The target is a bacterial C_GCAxxG_C_C family protein.

Target sequence: MGKVDQAVKCFCSGAACSQAIAATYAPDFGLAREQSMKLASGFAGGMRLGETCGAVTGAFMVLGLKFAGADCETRDGRDAVYAAVADFVRRFEQRNRVVICRELLGCDISTPDGARKANCEGLFRTICPNLVKDAAEILEEML

Starting minibinder: SMAAEIERELMDTIMEYAFGDRKGGYEDAKKLRKLVKKLLKKEKNKKNRKTYKEALESLDVIIDEAENA

The predicted pose of the binder on its target:
Amino acid sequence: MGKVDQAVKCFCSGAACSQAIAATYAPDFGLAREQSMKLASGFAGGMRLGETCGAVTGAFMVLGLKFAGADCETRDGRDAVYAAVADFVRRFEQRNRVVICRELLGCDISTPDGARKANCEGLFRTICPNLVKDAAEILEEML
Amino acid sequence: SMAAEIERELMDTIMEYAFGDRKGGYEDAKKLRKLVKKLLKKEKNKKNRKTYKEALESLDVIIDEAENA
């Protein structure tokens, strides 16, 4: 099973979209699966705010692990990461137009009404798996 | 209010099912459904009754999905 399929299956089995991406890809860059699951857990549901999609923030974690230099506390050590993040966002927006959870779903899951709408319309089962797939496919191109 | 508490519990249940412990979210949904059905039988306020009915609809989606998956 390829990593794209692994990430989607991880999400569909109950992990958050951020966890599915991070746990699938981060171990190749030195962060064990268990630690990746823990680190990514706070980014579920657009960071619990309906903001940036967890598949996108999960990818940012992986990009940081691969592209950050040894001196990543400086701008010079982060330049490659910033470029990678911008490139990822561009590719993701080419597929999905936006990166914000409430815009991707058409409702704000940080509110009771928005969460209910997403649940009743099956958006977590239909839209979100495709977002995880897109993020994983973009990572396959960039890593 | 009780209706506001139910909305909060519903949101927590939906998010747990979608992004947390799916089995635990299913069990929480069953418990919440029983409570909301009981509350709806006694509730006379039109707005609160609507809140409870919408909660039951959402919980039925979770329970049906979990039991037929």

All structures and effects here are computed predictions, and none has been tested experimentally.

The first variant changes the binder's isoleucine 14 to valine and serine 58 to aspartate. Ile14 rests against the target's Ala115 and Asn119, and the Ser58 backbone hydrogen-bonds to that same asparagine. Predicted binding with this pair worsens sharply, and no reliable complex emerges. Valine may leave a gap, or aspartate may bring a charge into a tight spot.

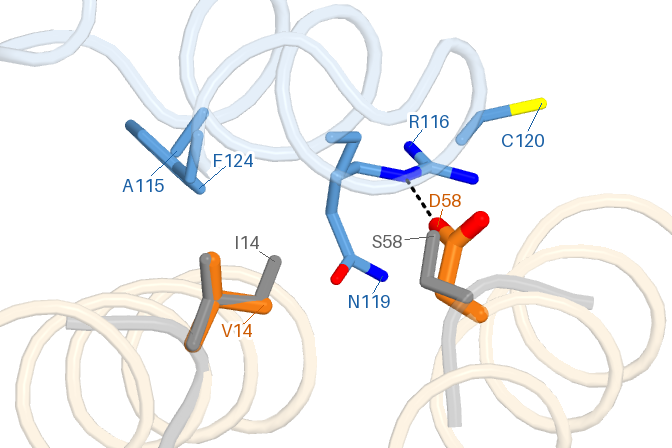
Isoleucine 14 to valine and serine 58 to aspartate, with old side chains gray, new ones orange, and the target's Ala115, Arg116, Asn119, Cys120 and Phe124 blue. Dashes in these pictures mark polar contacts in a single prediction; the text follows the consensus of the predictions, so the two can differ.

Next is valine 61 to isoleucine, in the binder's third helix, where Val61 touches the target's Asn119 and Cys120. This has essentially no effect on predicted binding. Ile61 touches only Cys120, so the extra carbon seems to add little, and the starting design stays.

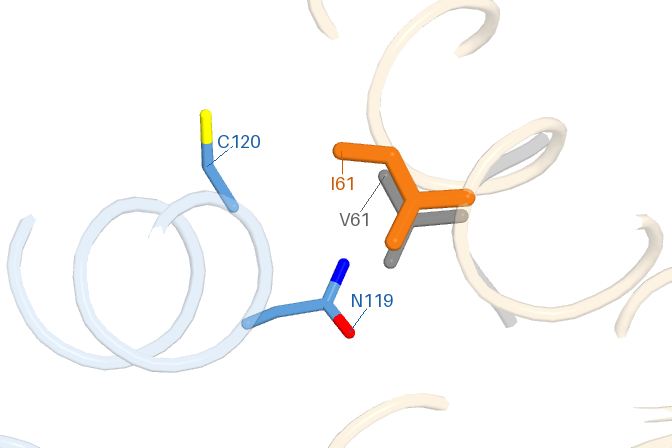
Valine 61 to isoleucine, with the target's Asn119 and Cys120.

Alanine 18 to histidine alters a first-helix residue lying against the target's Phe124. With histidine introduced, the binder's predicted affinity rises. His18 keeps the Phe124 contact and adds a hydrogen bond to the target's Asn119. Its ring probably suits a spot with both an aromatic and a polar neighbor. This becomes the best design so far.

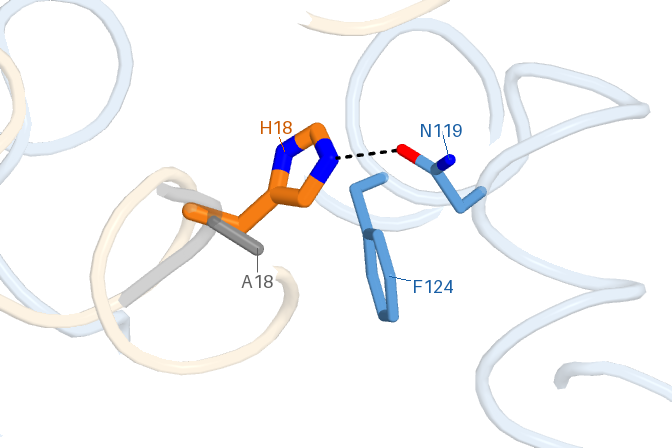
Alanine 18 to histidine, with the target's Asn119 and Phe124.

Isoleucine 14 to phenylalanine comes with serine 58 to methionine, replacing the binder residues that meet the target's Ala115 and Asn119. The short version: likely much worse binding. The binder has no dependable placement. Both side chains grow, so crowding around Asn119 is plausible, though either could be responsible.

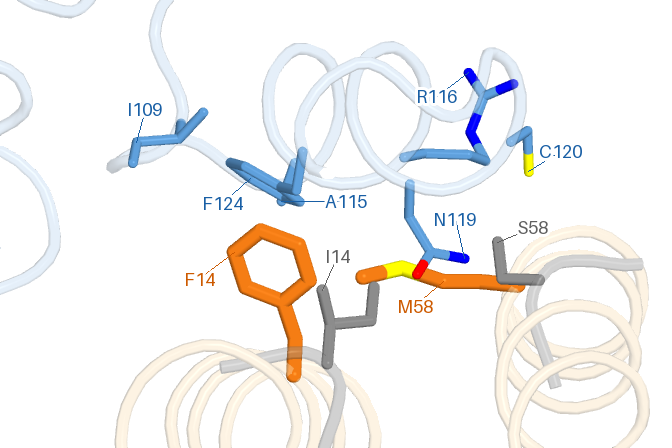
Isoleucine 14 to phenylalanine and serine 58 to methionine, with target residues including Ala115, Asn119 and Phe124.

Glutamate 54 to lysine reverses a charge in the binder's third helix, where Glu54 lies against the target's Arg116 and forms a salt bridge with it. Relative to the best design so far, the variant is predicted to bind about equally well. Lys54 still touches Arg116, which suggests the salt bridge contributes little. The lysine is not kept.

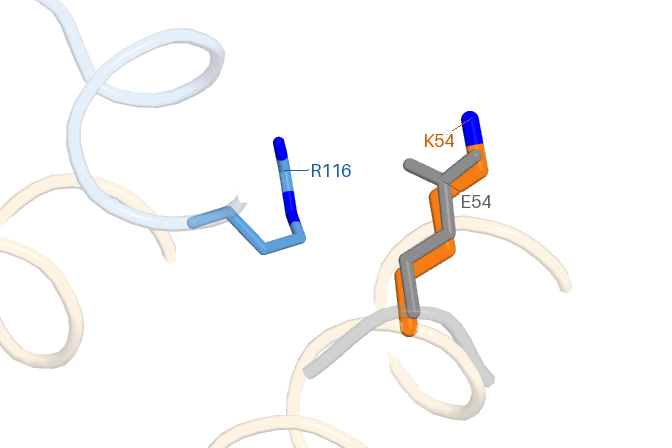
Glutamate 54 to lysine, with the target's Arg116.

Another variant changes glutamate 54 to valine and glutamate 65 to threonine. These third-helix residues form salt bridges with the target's Arg116 and Arg125, respectively. Modelled binding with the two mutations worsens. Val54 stays against Arg116, but Thr65 hardly reaches Arg125, and the binder's Ile62 loses contact with the target's Asn119. Since position 54 tolerated lysine, I suspect the lost Arg125 bridge, though valine's poor fit to helices could also matter.

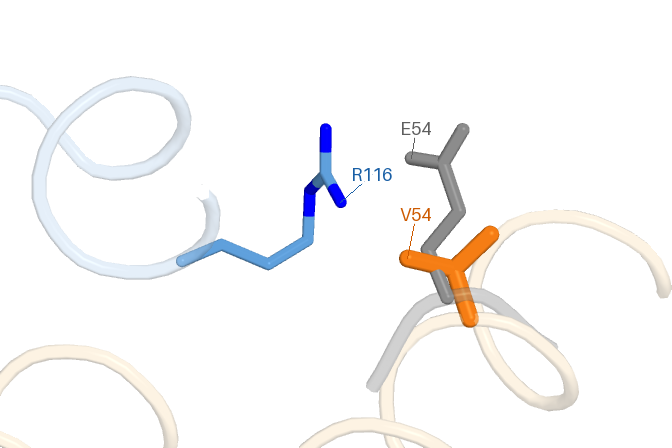
Glutamate 54 to valine, with the target's Arg116.

Serine 58 to tyrosine is tried alone, at the residue whose backbone bonds to the target's Asn119. It greatly weakens predicted binding, leaving no trustworthy bound structure. A backbone hydrogen bond suggests the binder's helix runs close to the target here, with little room for a ring. Size could also explain the aspartate and methionine results.

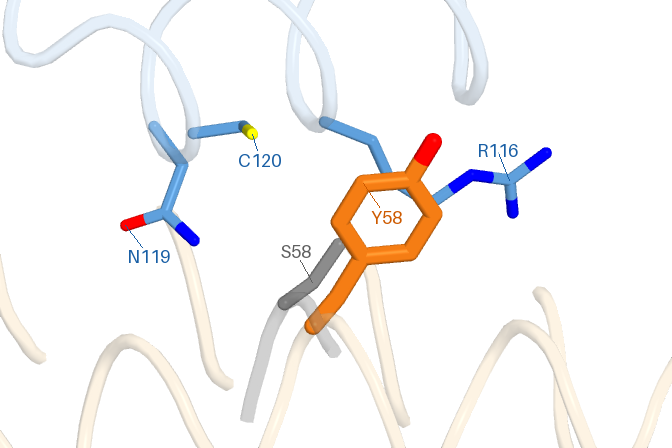
Serine 58 to tyrosine, with the target's Arg116, Asn119 and Cys120.

Isoleucine 14 to leucine is paired with histidine 18 to leucine. Ile14 touches the target's Ala115 and Asn119, while His18 bonds to Asn119 and leans on Phe124. With both leucines in place, computed affinity falls steeply, and the docking becomes uncertain. Leucine cannot make the histidine's hydrogen bond, but alanine lacked it too, so a poor shape match at either position may contribute.

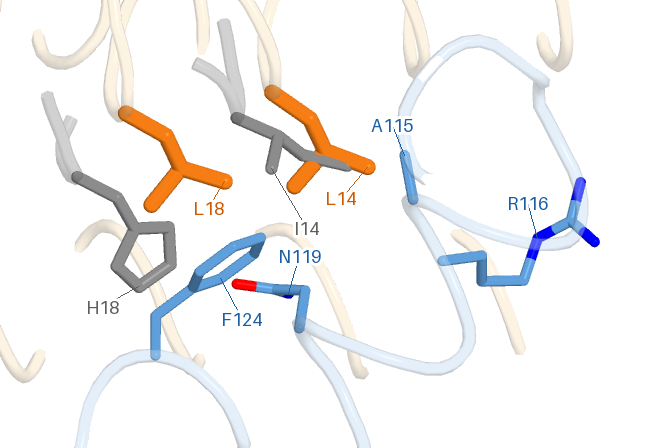
Isoleucine 14 to leucine and histidine 18 to leucine, with the target's Ala115, Arg116, Asn119 and Phe124.

Glutamate 54 to glutamine neutralizes the binder's salt-bridge partner for the target's Arg116. The likely result is no real change in binding. Gln54 still lies against the arginine, again suggesting that charge matters little here. The best design so far keeps its glutamate.

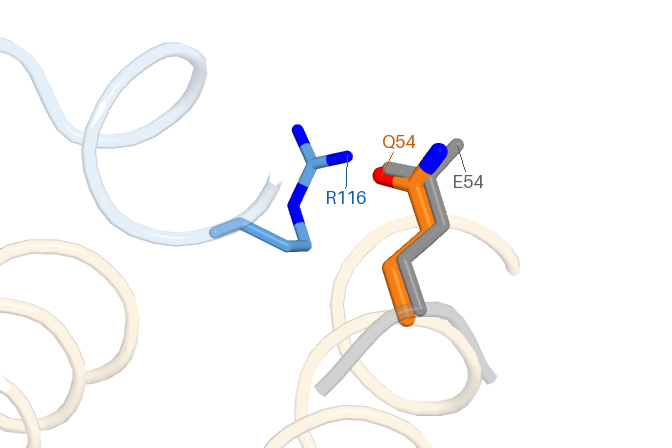
Glutamate 54 to glutamine, with the target's Arg116.

Phenylalanine 19 to serine comes with isoleucine 62 to tyrosine. Phe19, in a binder loop, contacts the target's Phe11, Ala16 and Phe124, and Ile62 touches its Asn119. Together they make a far poorer predicted binder, with no convincing bound arrangement. Serine may be too short to fill the loop's space, or tyrosine too bulky beside Asn119.

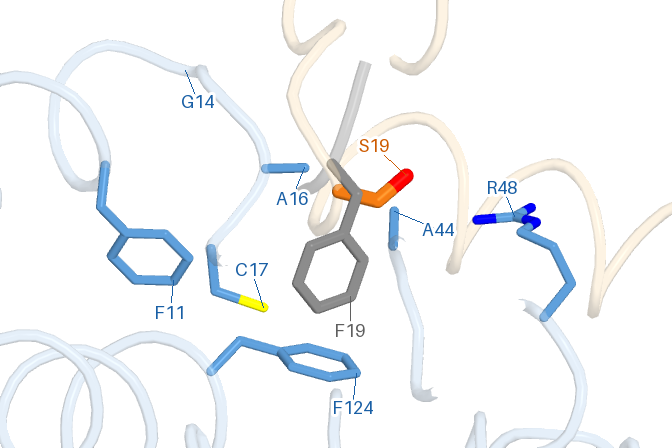
Phenylalanine 19 to serine, with target residues including Phe11, Ala16 and Phe124.

The next mutations are glutamate 7 to aspartate and glutamate 54 to proline. The binder's Glu7 sits near the target's similarly charged Asp113, and Glu54 pairs with its Arg116. Predicted binding holds. Asp7 now touches Pro112, and Pro54 still meets Arg116. The binder's His18 gains a hydrogen bond to the target's Arg125, while its Arg22 comes near that same positive charge. Gains and losses may cancel, even with a helix-straining proline, and neither mutation is kept.

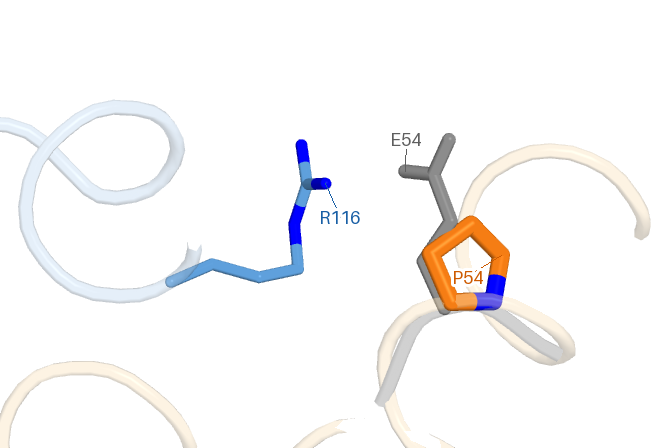
Glutamate 54 to proline, with the target's Arg116.

Methionine 11 to leucine changes a first-helix residue that covers the target's Ser110, Thr111 and Pro112. It improves modelled binding. Leu11 touches the same residues, and the binder's Phe19 gains contact with the target's Ala44. The contacts don't fully explain the gain, but leucine is less flexible and may lose less freedom on settling against this patch. It joins His18 in the best design so far.

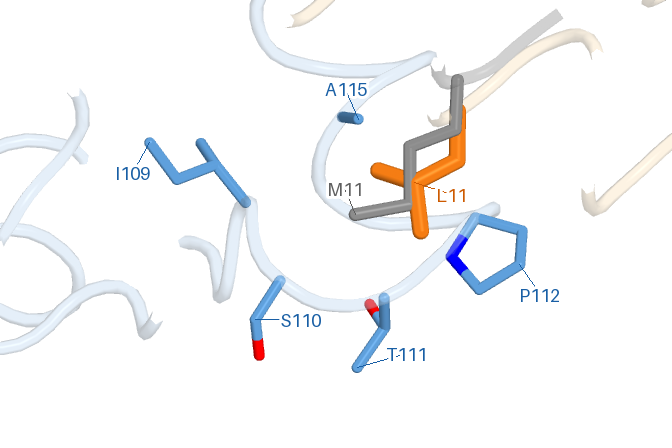
Methionine 11 to leucine, with target residues including Ser110, Thr111 and Pro112.

Glutamate 54 to isoleucine and glutamate 65 to glutamine replace the binder's partners for the target's Arg116 and Arg125. With these introduced, expected affinity falls. Both new residues touch their arginines, but neither can form a salt bridge. Glutamine is nearly glutamate's shape and position 54 has been forgiving, so the charge at 65 is the likelier loss, although it is not tested alone.

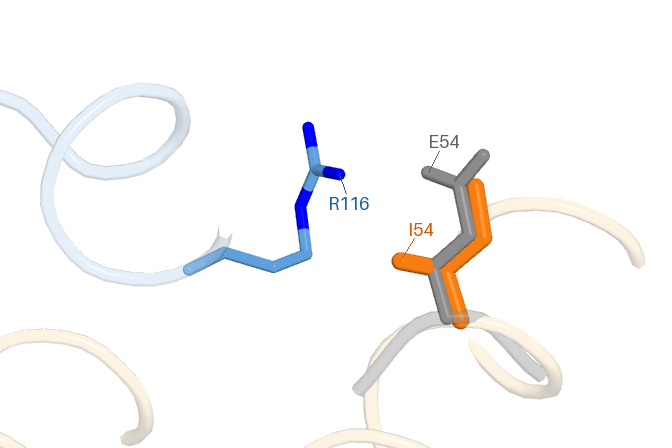
Glutamate 54 to isoleucine, with the target's Arg116.

Phenylalanine 19 to glutamine is combined with aspartate 64 to lysine. The binder's Phe19 now rests on the target's Ala44, Gly45 and Phe124, while Asp64 has no lasting target contact. In short, binding is likely better. Gln19 touches the target's Phe11 and Ala16 and hydrogen-bonds to its Gly45 backbone, while Lys64 stays off the interface. The binder's Met15 also meets Phe124, its Arg22 meets Ser13, and its Gly20 forms a backbone-to-backbone hydrogen bond with the target's Gly14.

Glutamine may offer the reach that serine lacks, plus a polar tip suited to exposed backbone. The lysine could also help indirectly, and both are carried forward.

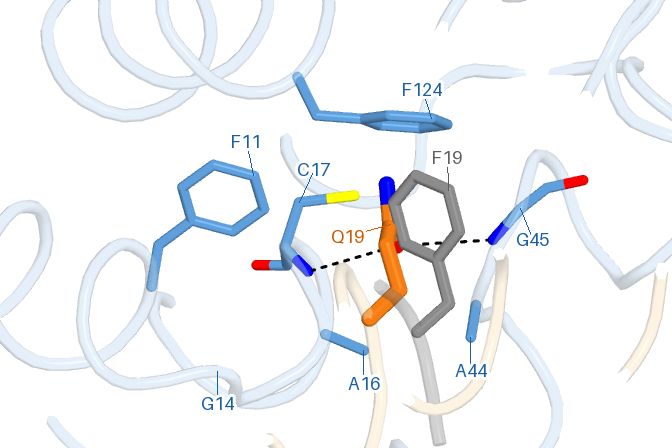
Phenylalanine 19 to glutamine, with target residues including Phe11, Ala16, Gly45 and Phe124.

Leucine 10 to tryptophan and tyrosine 17 to asparagine alter first-helix residues that only graze the target's Arg116 and Gly14, respectively. Relative to the best design so far, this is predicted to be a much poorer binder, and its position on the target is unresolved. Such light contacts don't explain the drop. The mutations may disturb the binder's own packing, or tryptophan may crowd the interface.

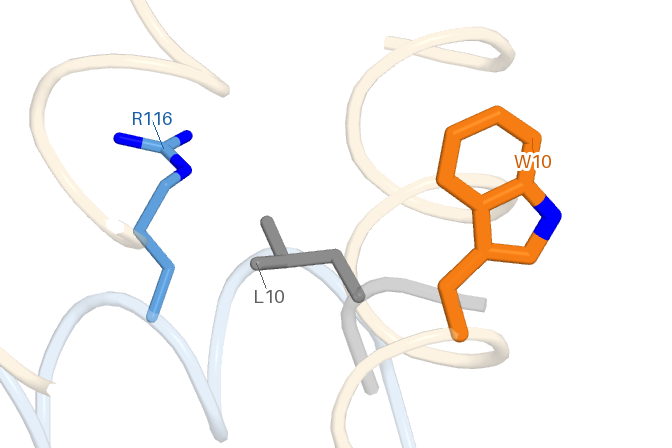
Leucine 10 to tryptophan, overlaid on the earlier design's pose, with the target's Arg116.

Arginine 22 to glutamine comes with isoleucine 62 to phenylalanine. Arg22, in the binder's second helix, bonds to the target's Cys12 backbone and touches its Ser13 and Gly14, while Ile62 meets its Asn119. Computed binding worsens greatly, with no credible complex. Both variants with a ring at 62 have now fared badly, hinting at crowding, though each carried another mutation.

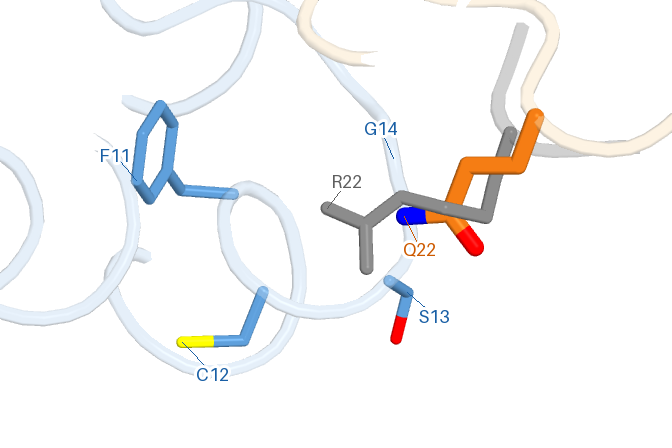
Arginine 22 to glutamine, with the target's Phe11, Cys12, Ser13 and Gly14.

Arginine 22 to alanine is paired with valine 61 to isoleucine. The binder's Arg22 engages the target's Cys12, Ser13 and Gly14, and Val61 now only brushes its Asn119 and Cys120. The pair improves predicted binding, and both are kept. Ile61 settles against Cys120, while Ala22 scarcely reaches Ser13 and Gly14. The binder's Gln19 loses its Phe11 contact and Gly45 bond, and Ile62 leaves Asn119.

With so much lost, the contacts don't explain the gain. Isoleucine alone was neutral, but in an earlier design, so either mutation could contribute. Arg22's hydrogen bond does appear dispensable.

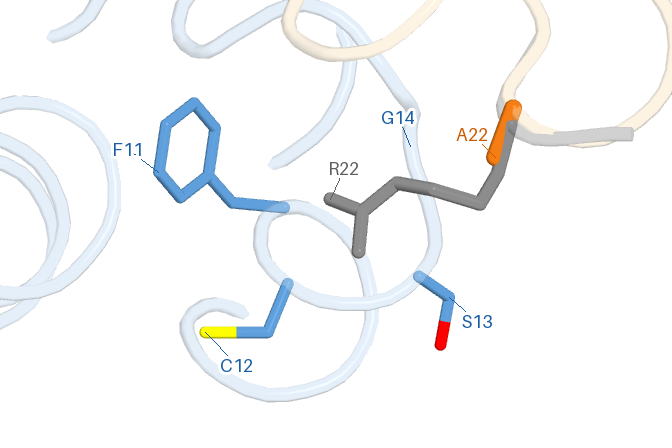
Arginine 22 to alanine, with the target's Phe11, Cys12, Ser13 and Gly14.

That variant is the best overall, with a confidently modelled interface and far better predicted binding than the start. It carries Leu11, His18, Gln19, Ala22, Ile61 and Lys64.

Final sequence: SMAAEIERELLDTIMEYHQGDAKGGYEDAKKLRKLVKKLLKKEKNKKNRKTYKEALESLDIIIKEAENA

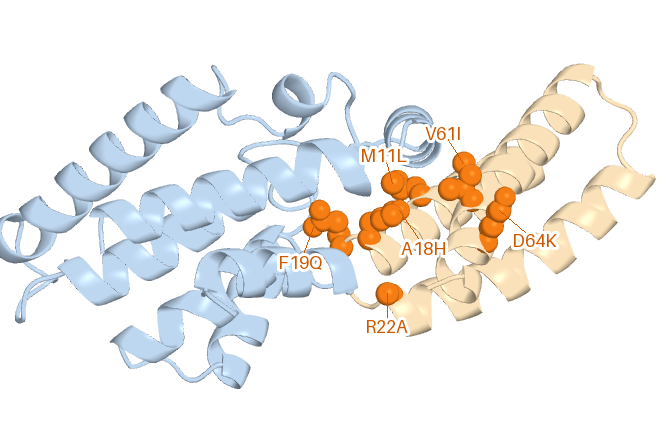
The final complex, with the target pale blue, the binder pale orange and side chains that differ from the start as orange spheres.

For this target, the predictions favor a close fit around its Asn119 and Phe124. On the binder's first helix, that means leucine at 11 against Ser110 to Pro112, isoleucine at 14 against Ala115 and Asn119, and histidine at 18 bonding to Asn119 while touching Phe124. Met15 adds nonpolar contact with Ile109 and Phe124. The binder's loop appears to suit backbone hydrogen bonding, with Gln19 finally reaching the target's Cys17 and Gly20 pairing with its Gly14, while nearby position 22 can be small.

On the third helix, the predictions favor a small serine at 58, valine or isoleucine at 61 against the target's Cys120, and probably a negative charge at 65 for its Arg125. Position 54 accepts varied side chains. The clearest thing to avoid is a bulky residue at 58. On weaker evidence from paired mutations, also avoid rings at 62, replacing Ile14, removing the charge at 65, and drastic changes to Leu10 and Tyr17.